Mutating an antibody Fv against a DUF7402 domain-containing protein

Target, a DUF7402 domain-containing protein from the PVC group: MKKFILISIGLLSLVNIYASDSTYRNVALNPKAGDGSYPQATTNSQYNDTTFAANNAINGQTSNIGYGKTMPSWGPHKRNDLWFKIDFGKEVEIDKAIIWVRAKFKPFAKIDHDSYFKSGVMEFSDGSKHSFTLDRTADAQELKFPKQKTKWVKFTKLVPNKNLWCGFTEVQIWGE

Starting Fv, with heavy (HC) and light (LC) chains each numbered sequentially: VH: EVQLVESGGGLVQPKGSLKLSCAASGFTFSKYSMNWVRQAPGKGLEWVARISKLGGKIVTYYADSVKDRFTISRDDSQSMLYLQMNNLKTEDTAMYYCVRGDMPYWGQGTSVTVSS VL: DIQMTQSPASLSASVGETVTITCRASGNIYIFLAWFQQKQGKSPQLLVYNVLFLEDGVPSRFSGSGSGTQYSLKINSLQPEDFGSYYCQHDGESSLTFGGGTKLEIK

In silico complex, binder last:
Amino acid sequence: MKKFILISIGLLSLVNIYASDSTYRNVALNPKAGDGSYPQATTNSQYNDTTFAANNAINGQTSNIGYGKTMPSWGPHKRNDLWFKIDFGKEVEIDKAIIWVRAKFKPFAKIDHDSYFKSGVMEFSDGSKHSFTLDRTADAQELKFPKQKTKWVKFTKLVPNKNLWCGFTEVQIWGE
Amino acid sequence: EVQLVESGGGLVQPKGSLKLSCAASGFTFSKYSMNWVRQAPGKGLEWVARISKLGGKIVTYYADSVKDRFTISRDDSQSMLYLQMNNLKTEDTAMYYCVRGDMPYWGQGTSVTVSS
Amino acid sequence: DIQMTQSPASLSASVGETVTITCRASGNIYIFLAWFQQKQGKSPQLLVYNVLFLEDGVPSRFSGSGSGTQYSLKINSLQPEDFGSYYCQHDGESSLTFGGGTKLEIK
């Protein structure tokens, strides 16, 4: 941030502004997810270990305009026992998730992709849980929950809207 | 460079046993599911078995034709894939390929002949 | 389990022609279809993944299409190096299925 030079107000005011902005963040973000660094995403099912791997859902890409090598996502096989887990590598304090699904996604000219997880449960490392629902949209979907400390978040009991393939384009977890 | 090198094929009598190996290099082996695929002489491709490591757990799947006779396994520390084949039948005669799970990389194959 | 029916079983064509190979799945397989080429005496090679995406190094004269239960591989302006066998493949997690294959012979 080279935008401000505040000589007379002093360094403290500038530091407070930037420190405050950087404290509350997407703590799930890892642009290099899959290289062994944290945060890490894991799952019990993914179509392949590259373009549909769990780590693709925390790399910061939220666009819903393709797939394969250009627009990776978490893409599991169809199962009724799916889970998706984000391990932060440390304890974080969080209160919000933001999810992108592949609803209204048109990978082919004649076909909408219109299958997504309409509901599920977030599980936290202390054993607490938060049920959620998702709408049929390609837009960001916010899920607020009581502030809590956790080392990981696990998405379970995922219920598809149709008996078709689902997934997450991106999952963000907000906190500090 | 990704490389997959199969070994351990040969001539074996019916009801015999054989263990195939595949040495992998050029990628982080433990991150990938692995497959065996076979091809009988003059015939098409047939999937045999898959082994994955998902969420720290080993998961295996087998074609019905080999279930309970074949065992797929891996050694991530040595980057090795294995196929233990027991109670072999003449219809198991084939070239056996080691294949990385996303399937752009195939070994050259090792030949198994089951004949009396 | 999903069964893959591939046609034709064999095909003869001249250099410069356009050919199409088809696969029918016994149920909806969505995008989870790949195409492989196998030249005589060689290991199979991936051509197309997820119905329509070319693997790196595959010439643009190859194209994939389809959805649901009907899928095709098209080869425009056939070249001498394109002869060999072609297979479609579906990955259903607990099982994988190849089509029966198409032997493409150059006249």
């Amino acid at each position: 941030m080279k935008k401000f030079i505040l000589i007379s107000i002093g360094l403290l005011s500038l530091v407070n502004i930037y420190a405050s902005d950087s404290t509350y963040r997407n703590v799930a973000l890892n642009p290099k997810a899959g290289d062994g660094s944290y945060p890490q995403a894991t799952t019990n099912s993914q179509y392949n270990d590259t373009t549909f791997a769990a780590n693709n859902a925390i790399n910061g890409q939220t666009s819903n305009i393709g797939y394969g090598k250009t627009m990776p996502s978490w893409g599991p096989h169809k199962r009724n026992d799916l889970w998706f887990k984000i391990d932060f590598g440390k304890e974080v304090e969080i209160d919000k998730a933001i999810i992108w699904v592949r609803a209204k996604f048109k990978p082919f000219a004649k076909i909408d992709h219109d299958s997504y997880f309409k509901s599920g449960v977030m599980e936290f490392s202390d054993g607490s849980k938060h049920s959620f629902t998702l709408d049929r949209t390609a837009d960001a979907q916010e899920l607020k929950f009581p502030k809590q400390k956790t080392k990981w978040v696990k998405f379970t009991k995922l219920v598809p809207n149709k008996n078709l393939w689902c997934g997450f384009t991106e999952v963000q977890i907000w906190g500090e | 460079e990704v490389q997959l090198v199969e070994s351990g094929g040969g001539l074996v009598q019916p009801k015999g046993s054989l263990k195939l190996s595949c040495a992998a290099s050029g990628f982080t082996f433990s991150k990938y599911s692995m497959n065996w695929v076979r091809q009988a002489p003059g015939k098409g491709l047939e999937w045999v078995a898959r082994i994955s490591k998902l969420g720290g757990k080993i998961v295996t799947y087998y074609a019905d034709s080999v279930k309970d006779r074949f065992t797929i396994s891996r050694d991530d520390s040595q980057s090795m894939l294995y196929l233990q084949m027991n109670n072999l039948k003449t219809e198991d005669t084939a070239m056996y390929y080691c294949v990385r799970g996303d399937m752009p990389y195939w070994g050259q194959g090792t030949s198994v002949t089951v004949s009396s | 389990d999903i069964q893959m029916t591939q046609s034709p079983a064999s095909l003869s064509a001249s250099v410069g022609e356009t050919v199409t190979i088809t696969c029918r799945a016994s149920g909806n397989i969505y995008i989870f279809l790949a195409w492989f080429q196998q030249k005589q005496g060689k290991s199979p090679q991936l051509l197309v993944y997820n119905v329509l995406f070319l693997e790196d190094g595959v010439p643009s004269r190859f194209s994939g299409s389809g959805s649901g239960t009907q899928y095709s591989l098209k080869i425009n302006s056939l070249q001498p190096e394109d002869f060999g066998s072609y297979y479609c493949q579906h990955d259903g997690e607990s099982s994988l299925t190849f089509g029966g294959g198409t032997k493409l012979e150059i006249k």

All structures and outcomes here were predicted, and none was measured.

Trial 1. LC Val51→Pro + LC Asp91→Tyr gave a far poorer predicted binder than the starting baseline. Val51 had rested against target Phe108, and Asp91 against target Tyr47. The variant could not be placed reliably. Proline may have strained its loop, or tyrosine may have been too large, but their effects could not be separated.

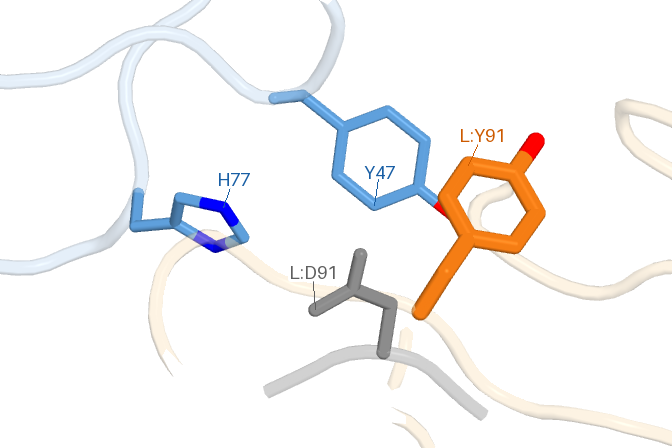
LC Asp91→Tyr near target Tyr47 and His77, overlaid on the earlier pose, with the old side chain gray, the new one orange and target residues blue. Here and below, any dashes link polar atoms that lie close in one sampled model; the description keeps to bonds found in a majority of the models.

Trial 2. HC Leu54→Phe was strongly disfavored by the calculation. The leucine had lain against target Asn44 and Gln46, whereas phenylalanine yielded no trustworthy pose. Both side chains are hydrophobic, so the likelier problem was shape: this polar stretch may not accommodate a rigid ring.

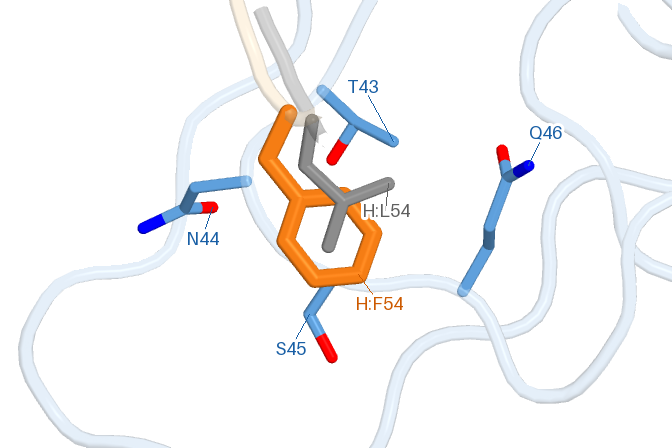
HC Leu54→Phe beside target Thr43, Asn44, Ser45 and Gln46.

Trial 3. With HC Leu54→Met + LC Asp56→Ala, the Fv was less likely to bind, by the model. Flexible methionine still touched target Asn44 and Gln46, but alanine could not keep the aspartate's salt bridge to target Lys69. Elsewhere, HC Asp102 reached target Asn48 and HC Met103 reached Lys69, while LC Asp91 left target Tyr47. Either mutation could have been responsible.

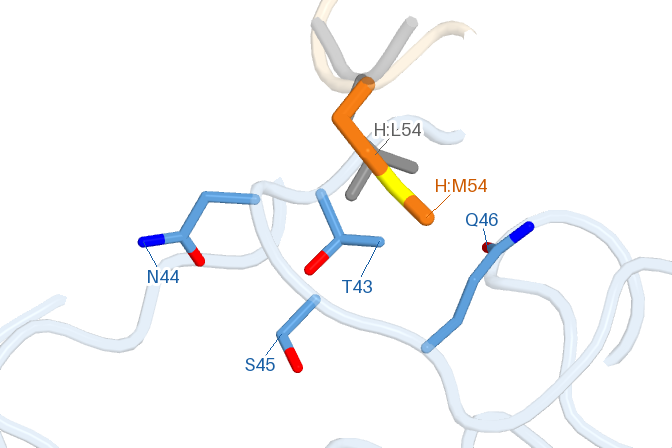
HC Leu54→Met with target Asn44, Gln46 and their neighbors.

Trial 4. The calculation heavily disfavored HC Leu54→Tyr + LC Asp56→Asn. No dependable pose emerged to compare with the old contacts at target Asn44, Gln46 and Lys69. The result echoed trial 2, suggesting again that a ring fitted badly at HC 54, although removing the charge at LC 56 may have contributed.

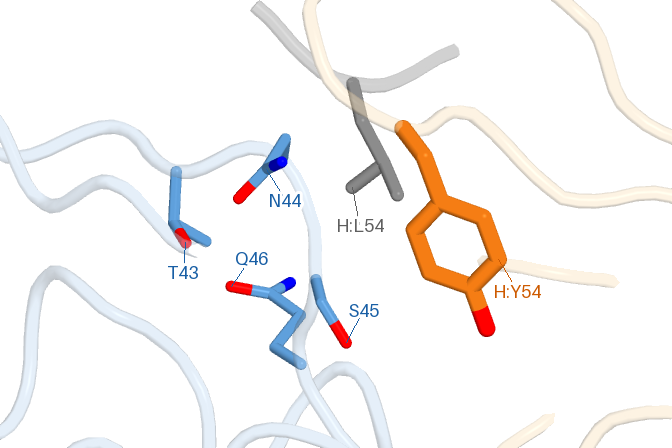
HC Leu54→Tyr alongside target Thr43 through Gln46.

Trial 5. LC Ile29→Val + LC Leu52→Ile made a poorer predicted binder. Ile29 had only grazed target Trp165, and the shorter valine made no consistent contact. Isoleucine at 52 met target Phe108, as leucine had. These small differences did not clearly explain the decline.

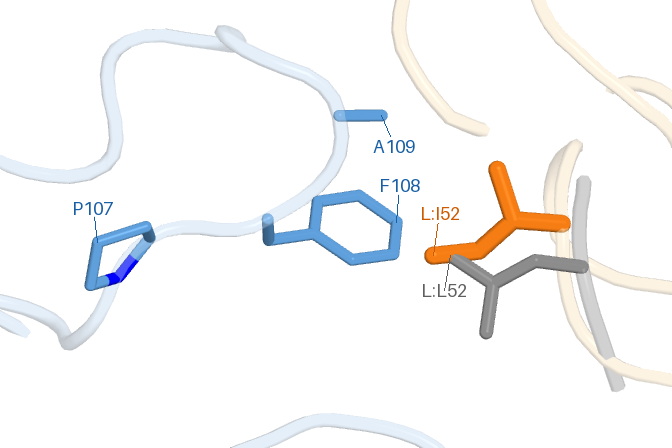
LC Leu52→Ile near target Pro107, Phe108 and Ala109.

Trial 6. LC Asn50→Leu was favored by the calculation and became the baseline. Asparagine had merely brushed target Thr51, Phe52 and Gly68, whereas leucine settled against Phe52. A hydrocarbon side chain probably suited that aromatic ring better than a polar amide did, enough to outweigh the lost contact between HC Tyr32 and target Thr50.

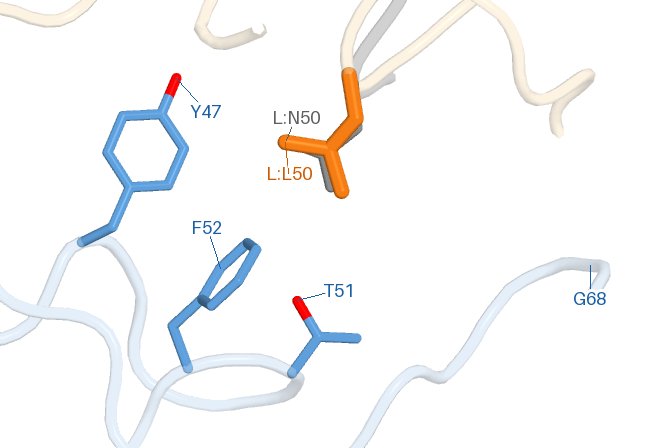
LC Asn50→Leu among target Tyr47, Thr51, Phe52 and Gly68.

Trial 7. LC Asp56→Glu left predicted binding about the same, and the baseline stayed. Glutamate preserved the negative charge but not the salt bridge to target Lys69, while LC Tyr30 picked up a contact with target Ile111. The bridge thus appeared dispensable here.

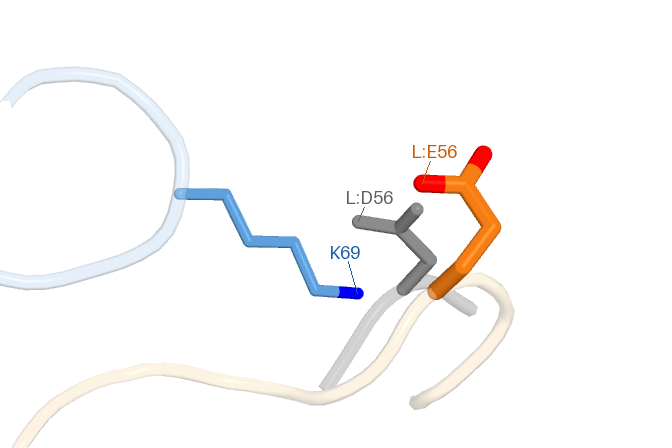
LC Asp56→Glu and target Lys69.

Trial 8. LC Tyr30→Gly + LC Tyr49→Asn produced a better predicted binder, and both were carried forward. Tyr30 had hydrogen-bonded to target His113 and leaned on it and Trp165; glycine scarcely reached either. Asn49 lost the tyrosine's contact with target Lys69. In exchange, LC Asn28 met Trp165, LC Ile31 met His113, and HC Tyr32 regained target Thr50. Removing bulk may have let neighboring residues sit closer, though this trial could not credit either mutation alone.

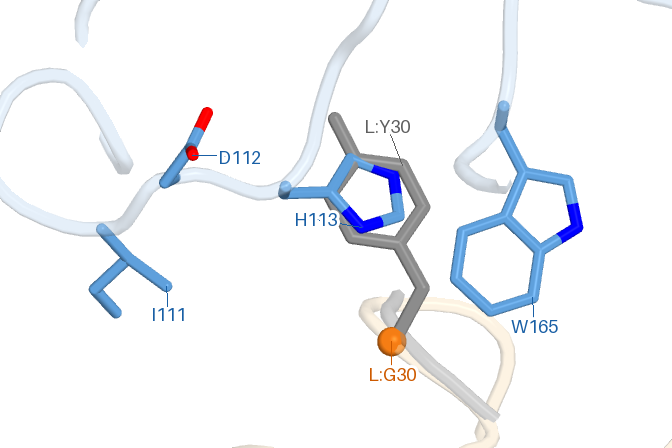
LC Tyr30→Gly facing target Ile111, Asp112, His113 and Trp165.

Trial 9. The calculation was essentially indifferent to LC Phe53→Leu, which was not kept. Phenylalanine had touched target Tyr67 and Phe108; leucine held only Phe108. Possibly in compensation, LC Val51 reached target Ile111 and HC Lys31 hydrogen-bonded to the backbone of target Gly34.

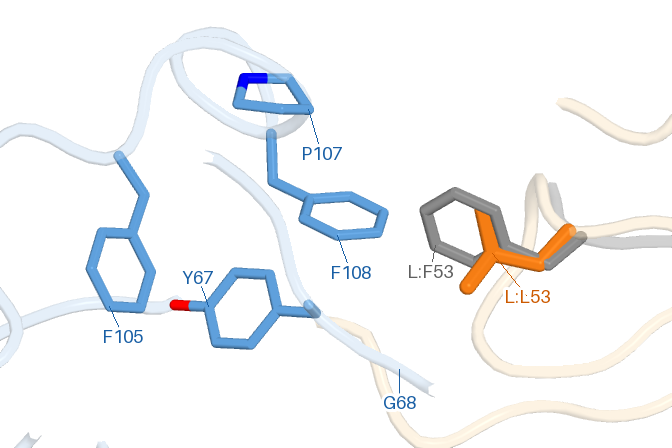
LC Phe53→Leu among target Tyr67, Gly68, Phe105, Pro107 and Phe108.

Trial 10. By the model, HC Asp102→Gly + LC Gly30→Val made the Fv less likely to bind. Position 102 lost a faint contact with target Thr50. Valine pressed on target His113 and Trp165 more fully than glycine had, but LC Asn28 lost Trp165 and LC Ile31 lost His113. Valine may have displaced its neighbors, although the HC mutation could also have mattered.

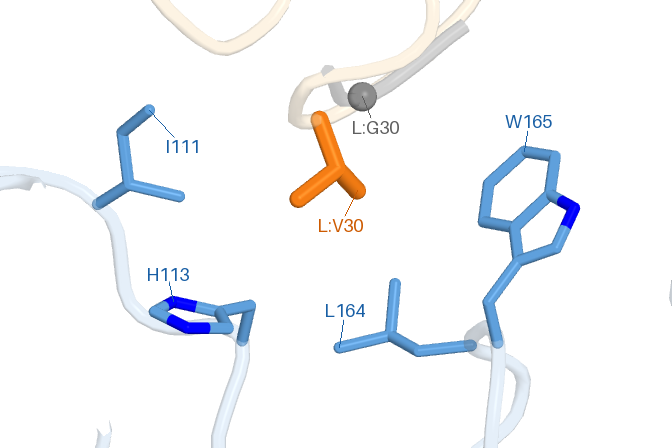
LC Gly30→Val near target Ile111, His113, Leu164 and Trp165.

Trial 11. LC Leu52→Tyr was neither a better nor a poorer predicted binder, so leucine remained. Both side chains lay against target Phe108, while LC Ser67 lost touch with target Ile111. This position seemed to have room for a ring without profiting from one.

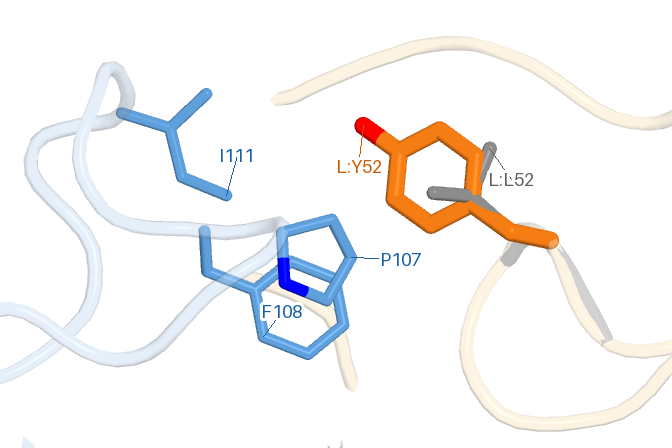
LC Leu52→Tyr beside target Pro107, Phe108 and Ile111.

Trial 12. With LC Ile31→Pro, the Fv was about as likely to bind, by the model, and the baseline held. In this comparison isoleucine touched target His113, while proline also reached Tyr67, Phe108 and Ile111. The salt bridge to target Lys69 passed from LC Asp56 to LC Glu55. A compact nonpolar ring apparently fitted, but its broader contact brought no predicted gain.

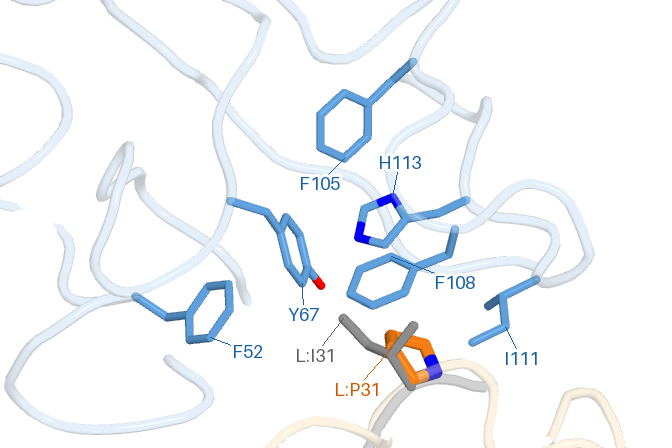
LC Ile31→Pro surrounded by target Phe52, Tyr67, Phe105, Phe108, Ile111 and His113.

Trial 13. LC Asp56→Glu, now alongside LC Gly30 and LC Asn49, was favored by the calculation and entered the baseline. As in trial 7, the salt bridge to target Lys69 disappeared and glutamate found no lasting partner. This time, however, LC Val51 gained target Ile111 and LC Leu52 gained target Pro107. The benefit was probably indirect and dependent on the surrounding sequence, perhaps through a shift of this loop toward nonpolar surface.

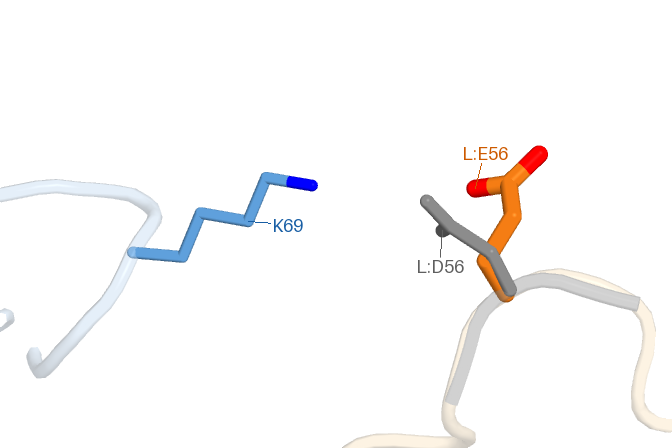
LC Asp56→Glu shown with target Lys69.

Trial 14. Restoring the original residue with LC Gly30→Tyr gave a poorer predicted binder, so glycine stayed. Glycine had only skimmed this surface, whereas tyrosine lay against target Asp112, His113, Leu164 and Trp165. However, LC Asn28 lost Trp165 and its hydrogen bond to the Asp112 backbone, and LC Ile31 lost its backbone hydrogen bond to His113. This lone mutation supported the inference from trials 8 and 10 that bulk at position 30 cost its neighbors more than it contributed.

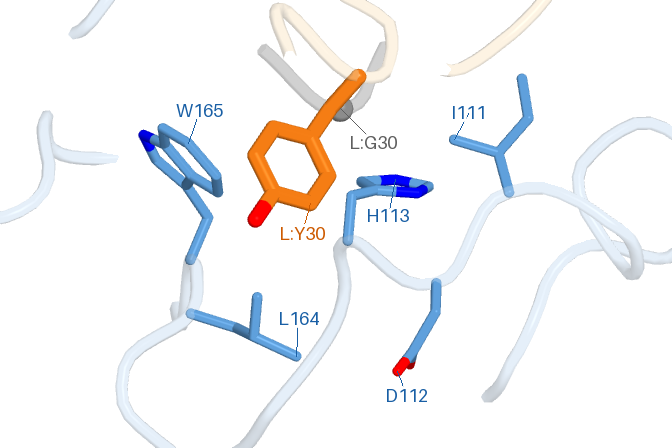
LC Gly30→Tyr facing target Ile111, Asp112, His113, Leu164 and Trp165.

The best design was that of trial 13, carrying LC Tyr30→Gly + LC Tyr49→Asn + LC Asn50→Leu + LC Asp56→Glu. It was a far better predicted binder than the start, with a confidently modelled interface.

Final Fv: VH: EVQLVESGGGLVQPKGSLKLSCAASGFTFSKYSMNWVRQAPGKGLEWVARISKLGGKIVTYYADSVKDRFTISRDDSQSMLYLQMNNLKTEDTAMYYCVRGDMPYWGQGTSVTVSS VL: DIQMTQSPASLSASVGETVTITCRASGNIGIFLAWFQQKQGKSPQLLVNLVLFLEEGVPSRFSGSGSGTQYSLKINSLQPEDFGSYYCQHDGESSLTFGGGTKLEIK

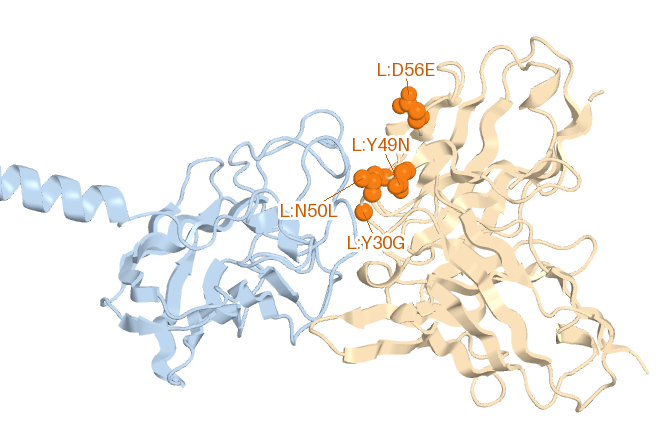
The whole final complex, with the target pale blue, the binder pale orange and side chains that differ from the start as orange spheres.

Against this target, the predictions favored nonpolar LC side chains on a largely aromatic surface: Leu50 on target Phe52, Val51 on target Ile111, Leu52 on target Pro107 and Phe108, and Phe53 on target Tyr67, Phe105 and Phe108. Tyrosine was tolerated at LC 52, leucine at LC 53 and proline at LC 31. Glycine was preferred at LC 30, apparently letting LC Asn28 and LC Ile31 hydrogen-bond to target Asp112 and His113.

The modelled interface also rested on residues that were never varied: LC Phe32 against target Tyr47, Phe52, His113 and Trp165; HC Tyr32 and Ser33 at target Asp49; and LC Glu93, hydrogen-bonded to target Ser45 and salt-bridged to target Arg79.

The calculations favored keeping leucine at HC 54, against target Asn44 and Gln46, and did not require a salt bridge from LC 56 to target Lys69. They argued against aromatic rings at HC 54, bulk at LC 30, and the pairing of LC Pro51 with LC Tyr91.